# Reading an Interface: A Nanobody Against an Immunity Protein 63 Domain

The target is an Immunity protein 63 domain-containing protein from Mycobacteriaceae.

Target sequence: MGPVLSQHGFAPDGATGDIEFGDLPAWSVFYRREDCKLQVCWSAREGGIDFLLASVDAPNEFGLLNKSKKWQFLLLLSDFDDGLSTPALDAAADVWWQWRRALFEAHFPAAHAALLAHE

The binder is a nanobody, a single antibody domain whose three variable loops (CDR1 to CDR3) do most of the recognition.

Starting binder sequence: QVQLVESGGGLVQAGGSLRLSCAASGSSFIIDKMGWYRQAPGKQREVVATSTALGFINYADSVKGRFTISRDNDKNTVDLQMNNLKPEDTADYYCRAIRLTRGSIRYRYWGQGTQVTVSS

Structure prediction before any mutation:
């Protein structure tokens, strides 16, 4: 994900480290650009990786708790038929990351525009 | 199985008002995003207004100030109040719902559509 995010102007902005969510492990990694923030978050409880966007004034916090209510899921800020197929459950990690990269590339332009129109 | 039931379309004169309603049935969970799309003859389907369960609302530029989206999370309903209607608003209007589950998995639903005709 790093090269894709850098191409869109994101620089690393920290991480939560290992935290707990519902007594199970979780983490977020944060990125920032001039006009918005991004996080990549995961939890063992929910079993997946999600992308969230926020305005630059959002606190760096675990996105599934979202206490500030400023973090929005990428795929709720953008909606169209992208033609991407979810990988098989037993697919290799590289396959899942290729799918996540394609998903981000497809939806980030529209999600970014939607976020900024609300600021 | 989620099903979307739309109502409120019809024929109205320019300057008039209509209220569209959509209810999601067959769901025990709050739908993450609901909204309205429209498609005029010979044109691509376009977003009109959307609302997430957390209250993030978006409008197309062409309807800002004239249309108001509202939703009831407990009932999984979304309404579109359309005021000061123009002939350019003539289209089929579709309710859309999105459930976003873990790992960026989406379930997407469309209504059958309701026709809105605005006569001059």
């Amino acid at each position: 994900m790093g090269p894709v995010l850098s191409q869109h102007g994101f620089a690393p902005d920290g991480a939560t480290g290992d935290i707990e969510f519902g007594d199970l492990p979780a983490w977020s990694v944060f990125y920032r650009r001039e006009d918005c923030k991004l996080q990549v978050c995961w939890s063992a409880r929910e079993g997946g990786i999600d992308f969230l966007l926020a305005s630059v004034d959002a606190p760096n916090e675990f996105g599934l708790l979202n206490k500030s209510k400023k973090w929005q899921f990428l795929l709720l800020l953008s909606d169209f038929d992208d033609g991407l197929s979810t990988p098989a459950l037993d697919a290799a990690a590289d396959v899942w990351w290729q799918w996540r990269r394609a998903l981000f590339e497809a939806h980030f332009p529209a999600a970014h525009a939607a976020l900024l129109a609300h600021e | 199985q989620v099903q979307l039931v739309e109502s409120g379309g019809g024929l109205v004169q320019a300057g008039g008002s209509l209220r569209l309603s959509c209810a999601a049935s067959g769901s025990s969970f709050i739908i993450d995003k609901m909204g309205w799309y429209r498609q005029a003859p010979g044109k691509q389907r376009e977003v009109v207004a959307t609302s997430t369960a957390l209250g993030f609302i978006n409008y197309a530029d062409s309807v800002k100030g004239r249309f108001t989206i509202s939703r009831d999370n407990d009932k999984n309903t979304v309404d579109l109040q359309m005021n000061n209607l123009k002939p350019e608003d003539t289209a089929d209007y579709y309710c859309r719902a999105i459930r976003l589950t873990r790992g960026s998995i989406r379930y997407r639903y469309w209504g059958q559509g309701t026709q809105v005709t605005v006569s001059s």

Residue numbers count straight along each chain and do not follow an antibody numbering scheme. All structures and all effects on binding come from a prediction model's assessment of the interface; none was measured.

In the starting model, the binder faces a greasy patch on the target, formed by Phe73, Leu75 and Leu76, with acidic Asp79 and Asp82 close by. CDR3 also reaches the target's Glu46 and the strand residues Ile49 and Asp50, while CDR2 lies near Gln72, Leu77 and His118. Each variant below is compared with the parent sequence, meaning the best design so far.

## 1. Leu54Gln + Ser104Ile + Arg106Ile

In the parent sequence, CDR2 Leu54 only grazes target Asn66. In CDR3, Ser104 hydrogen-bonds with Ile49 and Asp50, and Arg106 packs on Leu75, pairs with Asp82 and hydrogen-bonds to His107.

What these three replacements produce, where the target is concerned, is predicted to be weaker binding, so the parent sequence stays. The model gives no reliable placement for the variant. A likely factor is that isoleucine at 104 cannot replace the serine side chain's hydrogen bonds.

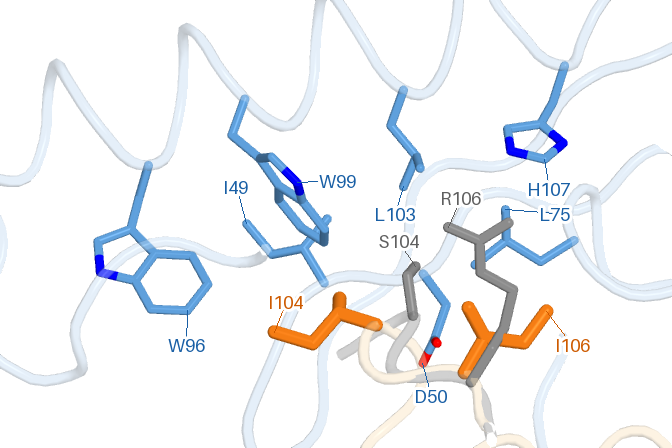
Ser104Ile and Arg106Ile near target residues Ile49, Asp50, Leu75 and His107, with old side chains gray, new ones orange and the target's residues blue. In every panel, a dashed line is a polar contact in that particular model; a bond that most other predictions lack is treated as absent in the text.

## 2. Gly103Tyr + Ser104Arg

Both positions are in CDR3. Gly103 has only light contact with the target's Gly48, Ile49, Asp50 and Trp99; Ser104 makes the hydrogen bonds described above.

Against the target, this variant is predicted to perform worse than the parent sequence, which is kept. Its pose is too uncertain to show what the new side chains touch, so the contacts offer no explanation.

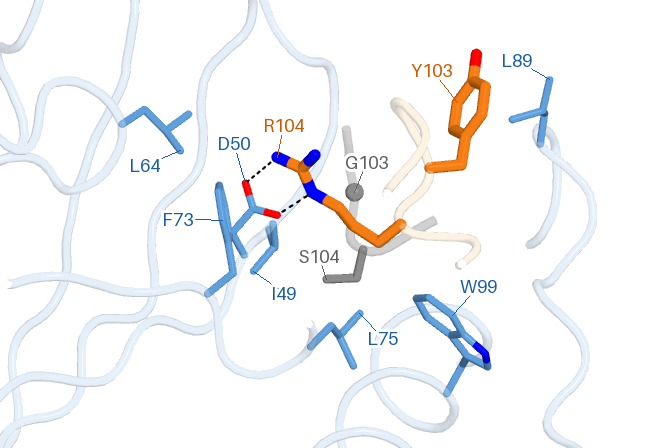
Gly103Tyr and Ser104Arg near target residues Ile49, Asp50, Leu89 and Trp99.

## 3. Phe56Leu + Gly103Arg

CDR2 Phe56 packs on the target's Gln72, Leu77, Ala114, Leu115 and His118. Gly103 is the lightly touching CDR3 glycine.

With this pair, the binder likely ranks below the parent sequence, which is retained. No trustworthy interface is modelled, and the two effects cannot be separated.

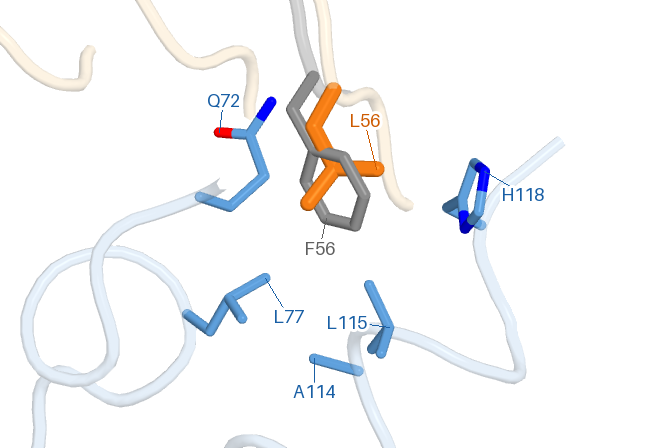
Phe56Leu near target residues Gln72, Leu77, Ala114, Leu115 and His118.

## 4. Asp32Asn + Phe56Val

CDR1 Asp32 packs on target Leu76, and Phe56 covers the Gln72 to His118 region.

Our model suggests that this pair leaves recognition of the target about the same; the parent sequence is not replaced. The binder shifts. Asn32 now only brushes Phe73 and Leu76, and Val56 keeps Gln72 alone. Leu54 gains contacts with Leu64 and Asn66, while Arg106 loses its salt bridge with Asp82. These gains and losses may roughly cancel.

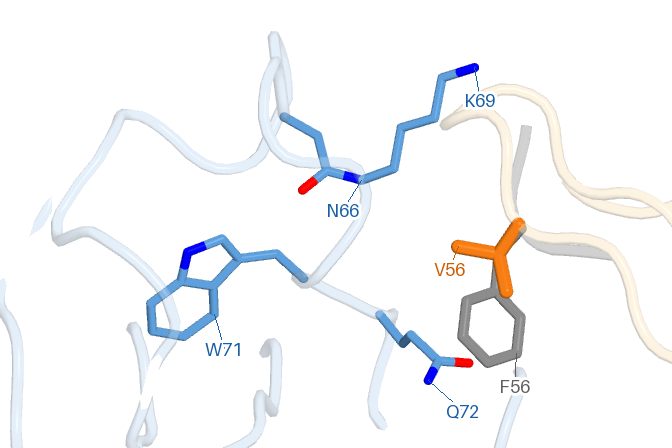
Phe56Val near target residues Asn66, Lys69, Trp71 and Gln72, with the old binder laid onto the new pose.

## 5. Leu100Phe + Gly103Tyr + Ser104Arg

This variant repeats the pair from section 2 and adds a third CDR3 replacement. Leu100 packs on the target's Phe73, Leu75 and Leu76.

What the trio produces, where the target is concerned, is predicted to be tighter binding, and it becomes the new parent sequence. Phe100 keeps all three contacts. Tyr103 packs on Gly47, Leu89 and Trp96, and Arg104 forms salt bridges with Glu46 and Asp50. Since the pair without Phe100 ranked worse, Leu100Phe appears decisive in this setting, probably because a larger aromatic side chain suits the greasy patch.

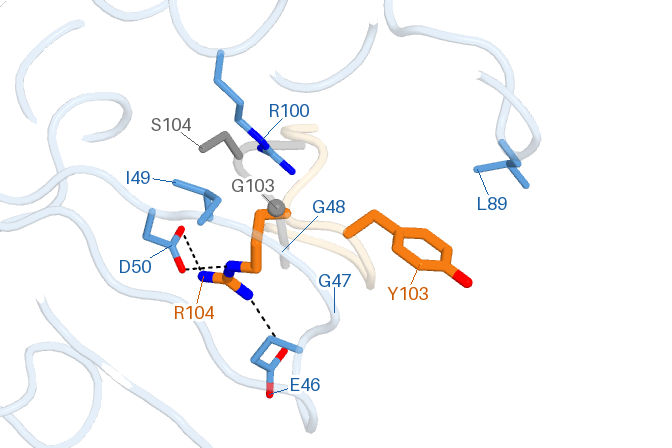
Gly103Tyr and Ser104Arg near target residues Glu46, Gly47, Asp50, Leu89 and Arg100.

## 6. Phe100Leu + Thr101Pro + Ile105Leu

All three lie in CDR3. Phe100 covers Phe73, Leu75 and Leu76; Thr101 skims Glu46; Ile105 packs on Thr86 and Trp96.

Against the target, this variant is predicted to perform far worse than the parent sequence, which carries on. The model cannot settle on a pose. Proline's rigidity may disturb the loop, but the blame cannot be divided among the three.

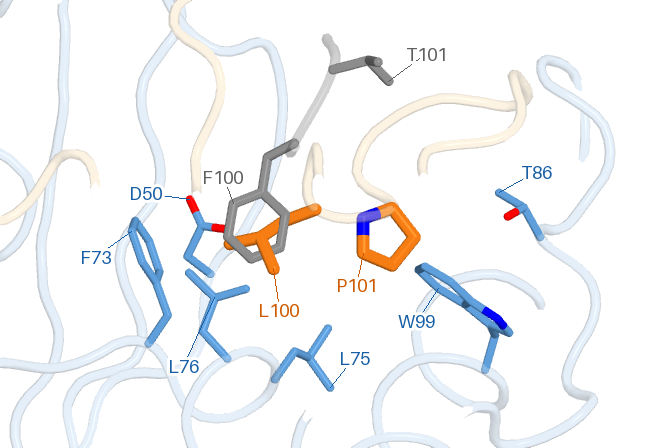
Phe100Leu and Thr101Pro near target residues Phe73, Leu75, Leu76 and Thr86.

## 7. Asn58Phe + Tyr103Leu

CDR2 Asn58 lightly touches His118. Tyr103 packs on the target's Gly47, Leu89 and Trp96, and its backbone hydrogen-bonds with Glu46 and Arg100.

With this pair, the binder likely ranks far below the parent sequence, which stands. The new contacts cannot be read with confidence. Leucine lacks tyrosine's aromatic ring, which may cost packing beside Trp96.

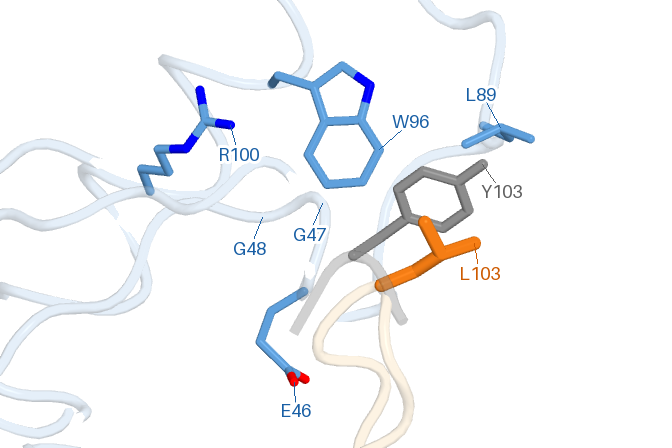
Tyr103Leu near target residues Glu46, Gly47, Leu89, Trp96 and Arg100.

## 8. Phe56Gln + Phe100Tyr

Phe56 now packs on Gln72, Leu77 and His118, and Phe100 on the Phe73, Leu75 and Leu76 patch.

Our model suggests that this pair severely hinders recognition of the target, so the parent sequence is unchanged. No dependable pose emerges. Tyrosine's added hydroxyl may fit poorly against so nonpolar a patch, though Phe56Gln could share the cost.

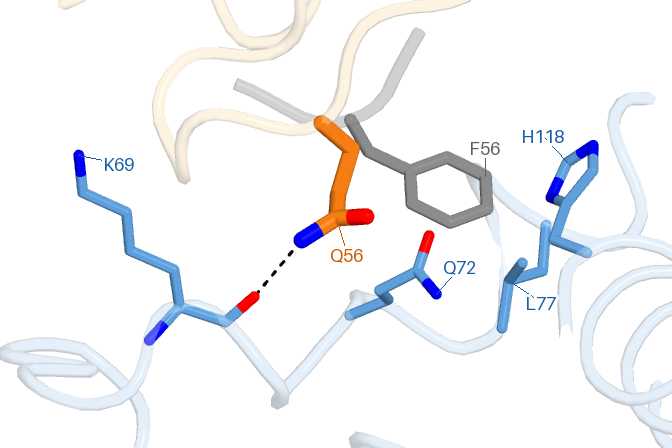
Phe56Gln near target residues Lys69, Gln72, Leu77 and His118.

## 9. Arg99Tyr + Arg106Ile

CDR3 Arg99 has no lasting contact with the target. Arg106 packs on Leu75, forms a salt bridge with Asp82 and hydrogen-bonds to the backbone of Leu75 and Ser78.

What this pair produces, where the target is concerned, is predicted to be tighter binding, and the variant becomes the parent sequence. Tyr99 still has no steady contact. Ile106 keeps only Leu75, a nonpolar match that may compensate for the lost salt bridge. Elsewhere, Lys33 gains a salt bridge with Asp79. Arg106Ile also appeared in section 1, in poorer company, so its value seems to depend on context.

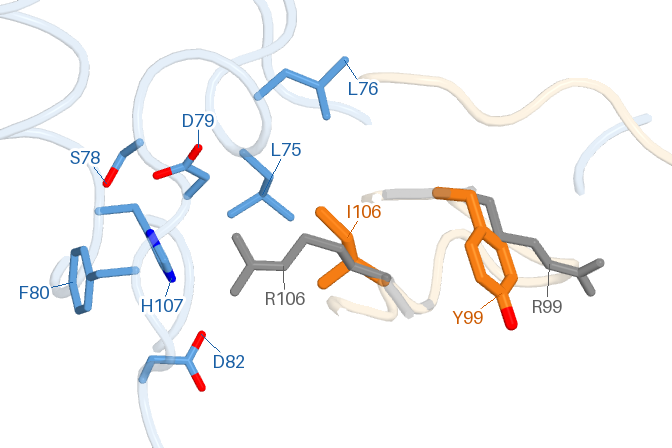
Arg99Tyr and Arg106Ile near target residues Leu75, Ser78, Asp79 and Asp82.

## 10. Leu54Gly + Asn58Ser + Phe100Met

Leu54 grazes Asn66, Asn58 now hydrogen-bonds to His118, and Phe100 covers the greasy patch.

Against the target, this variant is predicted to perform far worse than the parent sequence, which remains. Met100 still packs on Phe73, Leu75 and Leu76, but Ser58 loses His118 and the binder shifts, costing Lys33 its salt bridge with Asp79. Losing that charge pairing is a plausible part of the cause.

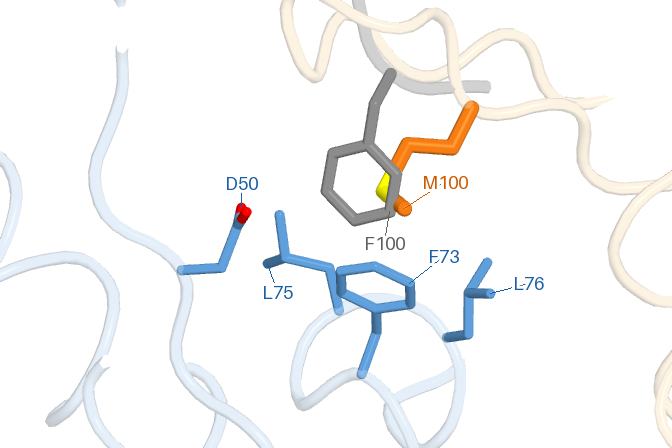
Phe100Met near target residues Asp50, Phe73, Leu75 and Leu76.

## 11. Lys33Pro + Phe56His + Phe100Leu

CDR1 Lys33 packs on Leu76, hydrogen-bonds to its backbone and pairs with Asp79. Phe56 packs along Lys69, Lys70, Trp71 and Gln72, and Phe100 on its usual patch.

With these replacements, the binder likely ranks far below the parent sequence, which is kept. The modelled pose is unreliable. Proline has no charge to offer Asp79, a probable contributor among three changes.

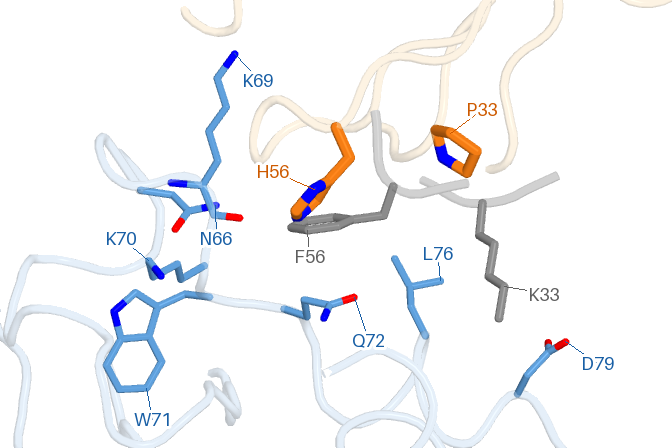
Lys33Pro and Phe56His near target residues Lys69, Trp71, Gln72, Leu76 and Asp79.

## 12. Leu54Ile + Phe56Leu

Both positions are in CDR2: Leu54 grazes Asn66, and Phe56 packs along Lys69 to Gln72.

Our model suggests that this pair greatly hinders recognition of the target, and the parent sequence holds its place. Without a confident pose, the contacts do not explain why such modest, still nonpolar replacements should cost so much.

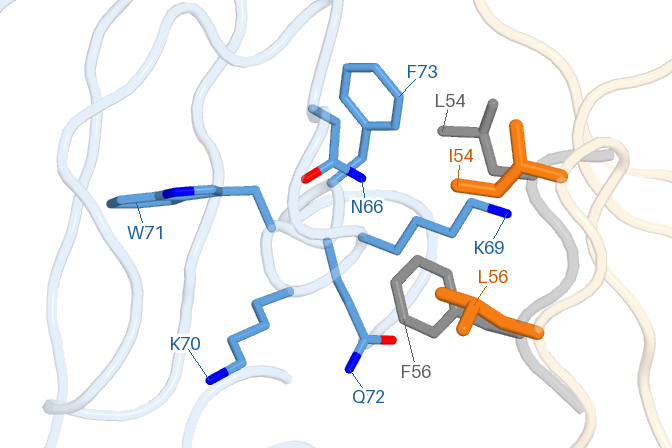
Leu54Ile and Phe56Leu near target residues Asn66, Lys69, Trp71 and Gln72, with the variant laid onto the earlier design's pose.

## 13. Asp32Leu + Phe100Tyr

Asp32 packs on Leu76, beside the patch that Phe100 covers.

What this pair produces, where the target is concerned, is predicted to be much weaker binding, so the parent sequence continues. The binder's placement is left unresolved. As in section 8, tyrosine's extra polarity may suit the patch poorly, but Asp32Leu is not ruled out.

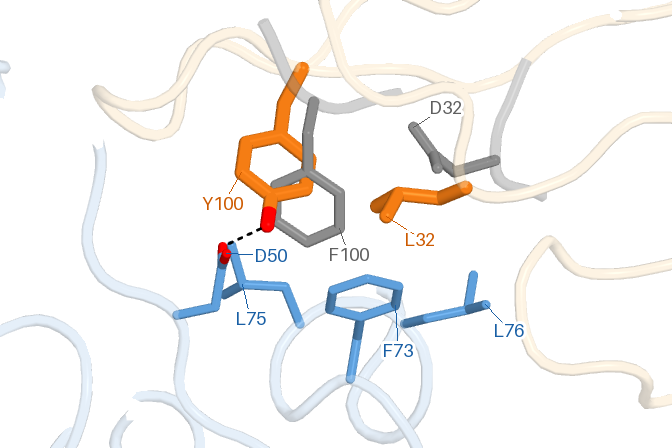
Asp32Leu and Phe100Tyr near target residues Phe73, Leu75 and Leu76.

## 14. Asp32Val + Asn58Gln

Asp32 packs on Leu76; Asn58 packs on and hydrogen-bonds to His118.

Against the target, this variant is predicted to perform far worse than the parent sequence, which is retained. Val32 still packs on Leu76. Gln58, longer than asparagine, loses the His118 hydrogen bond and only skims Leu76, Leu77 and Ala114, which may account for part of the drop.

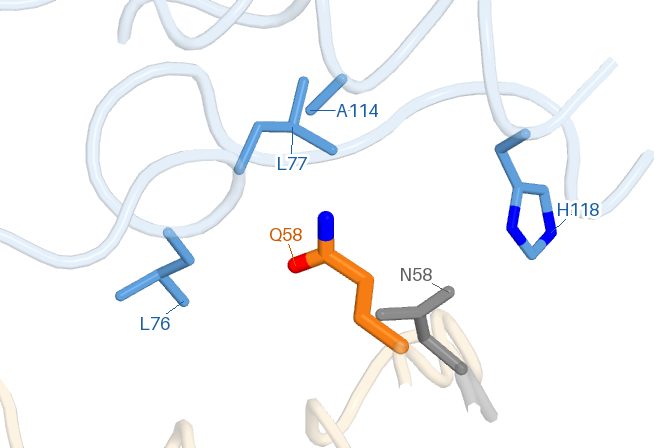
Asn58Gln near target residues Leu76, Leu77, Ala114 and His118.

## 15. Phe100Leu + Ile106Leu

Phe100 covers Phe73, Leu75 and Leu76, and Ile106 packs on Leu75.

With this pair, the binder likely ranks far below the parent sequence, which stays in place. Leu106 keeps Leu75, but Leu100 loses it, holding only Phe73 and Leu76. The smaller, non-aromatic side chain at 100 probably covers the patch less well.

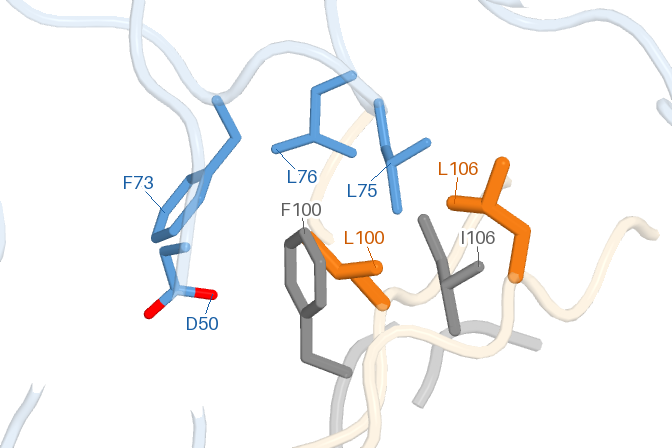
Phe100Leu and Ile106Leu near target residues Phe73, Leu75 and Leu76.

## 16. Arg96His + Arg104Tyr + Ile106Tyr

In CDR3, Arg96 forms salt bridges with Asp79 and Asp81, Arg104 does so with Glu46 and Asp50, and Ile106 packs on Leu75.

Our model suggests that this trio severely hinders recognition of the target; the parent sequence is not displaced. No firm pose results. Tyrosine at 104 removes a positive charge facing two acids, a likely loss, though not the only candidate.

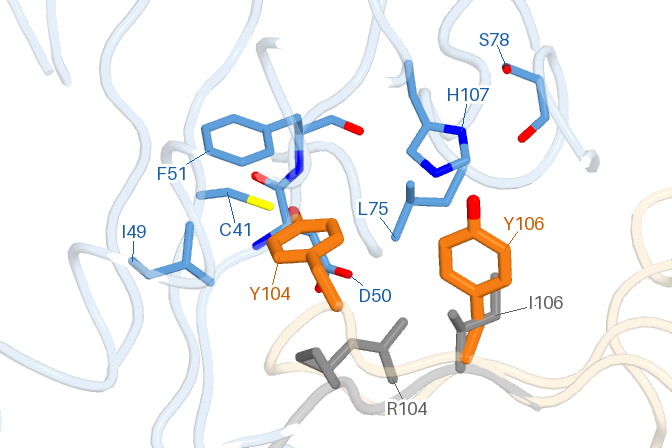
Arg104Tyr and Ile106Tyr near target residues Ile49, Asp50, Leu75 and His107, with the variant laid onto the earlier design's pose.

## 17. Leu54Tyr + Phe56Asn

In CDR2, Leu54 grazes Asn66, while Phe56 packs along Lys69, Lys70, Trp71 and Gln72.

What this pair produces, where the target is concerned, is predicted to be tighter binding, and it becomes the parent sequence. Tyr54 now packs on Phe73 and Leu76, while Asn56 keeps only Gln72. The aromatic side chain at 54 probably makes up for the contacts given up at 56.

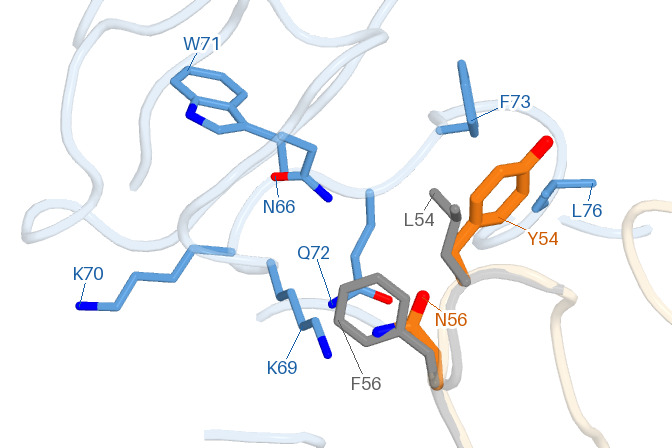
Leu54Tyr and Phe56Asn near target residues Asn66, Trp71, Gln72, Phe73 and Leu76.

## 18. Tyr103Gly + Arg104Gln + Arg108Ile

Tyr103 packs on Gly47, Leu89 and Trp96. Arg104 pairs with Glu46 and Asp50. Arg108, also in CDR3, packs on Phe80 and pairs with Asp82.

Against the target, this variant is predicted to perform far worse than the parent sequence, which is kept. Gly103 retains just a backbone hydrogen bond to Asp50, Gln104 moves to Thr86 and Trp99, and Ile108 has no steady contact. Losing two positive charges opposite acidic residues is a probable cause.

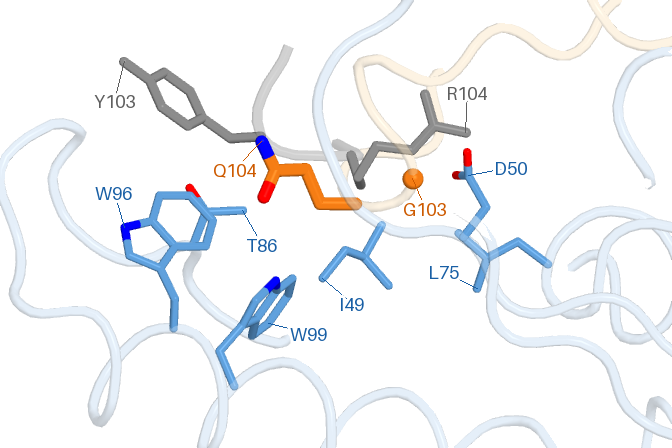
Tyr103Gly and Arg104Gln near target residues Ile49, Asp50, Thr86, Trp96 and Trp99, with the old binder laid onto the new pose.

## 19. Phe100Leu + Tyr103Gly

Phe100 packs on Phe73, Leu75 and Leu76; Tyr103 on Gly47, Leu89 and Trp96.

With this pair, the binder likely ranks far below the parent sequence, which is unchanged. Leu100 still reaches its three partners, but Gly103 merely skims Trp96 and Trp99. With no side chain, glycine cannot supply tyrosine's packing, which may explain much of the loss.

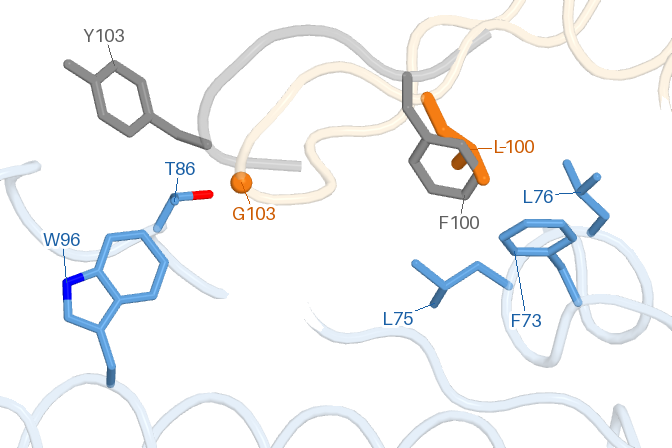
Phe100Leu and Tyr103Gly near target residues Phe73, Leu75, Leu76 and Trp96, with the old binder laid onto the new pose.

## The Final Design

The best design overall is the variant from section 17, which carries the replacements from sections 5, 9 and 17. It is predicted to bind far better than the starting binder, with a confidently modelled interface.

Final binder sequence: QVQLVESGGGLVQAGGSLRLSCAASGSSFIIDKMGWYRQAPGKQREVVATSTAYGNINYADSVKGRFTISRDNDKNTVDLQMNNLKPEDTADYYCRAIYFTRYRIIYRYWGQGTQVTVSS

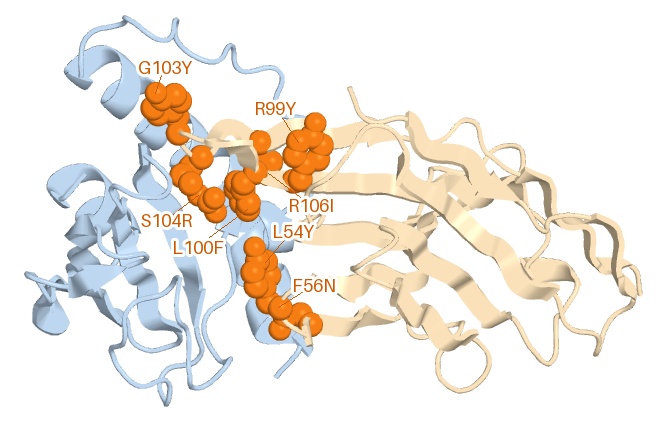
The whole final complex, with the target pale blue, the binder pale orange and the side chains that differ from the start shown as orange spheres.

## What This Target Wants from a Binder

The predictions favor an aromatic, nonpolar residue at binder position 100, over the target's Phe73, Leu75 and Leu76. Phenylalanine has the clearest support, from the comparison of sections 2 and 5; leucine, methionine and tyrosine later appear only in far weaker variants, always with other changes. Tyrosine at 54 extends this coverage, and isoleucine at 106 suits Leu75 in the later designs.

The target's acidic residues call for positive charge: Lys33 and Arg96 at Asp79, Arg104 at Glu46 and Asp50, and Arg108 at Asp82. Every variant that removes one of these charges is predicted to do far worse, though never by a single replacement. Tyr103 appears to serve best as an aromatic beside Trp96, and Asn58 as a compact polar partner for His118.

Position 56 looks more tolerant, since asparagine is accepted there alongside Tyr54. Asp32 is best left alone: nonpolar replacements accompany large predicted losses, for reasons the contacts do not show. Above all, the predictions advise against trimming the aromatics at 100 and 103 or neutralizing the arginines that face acids.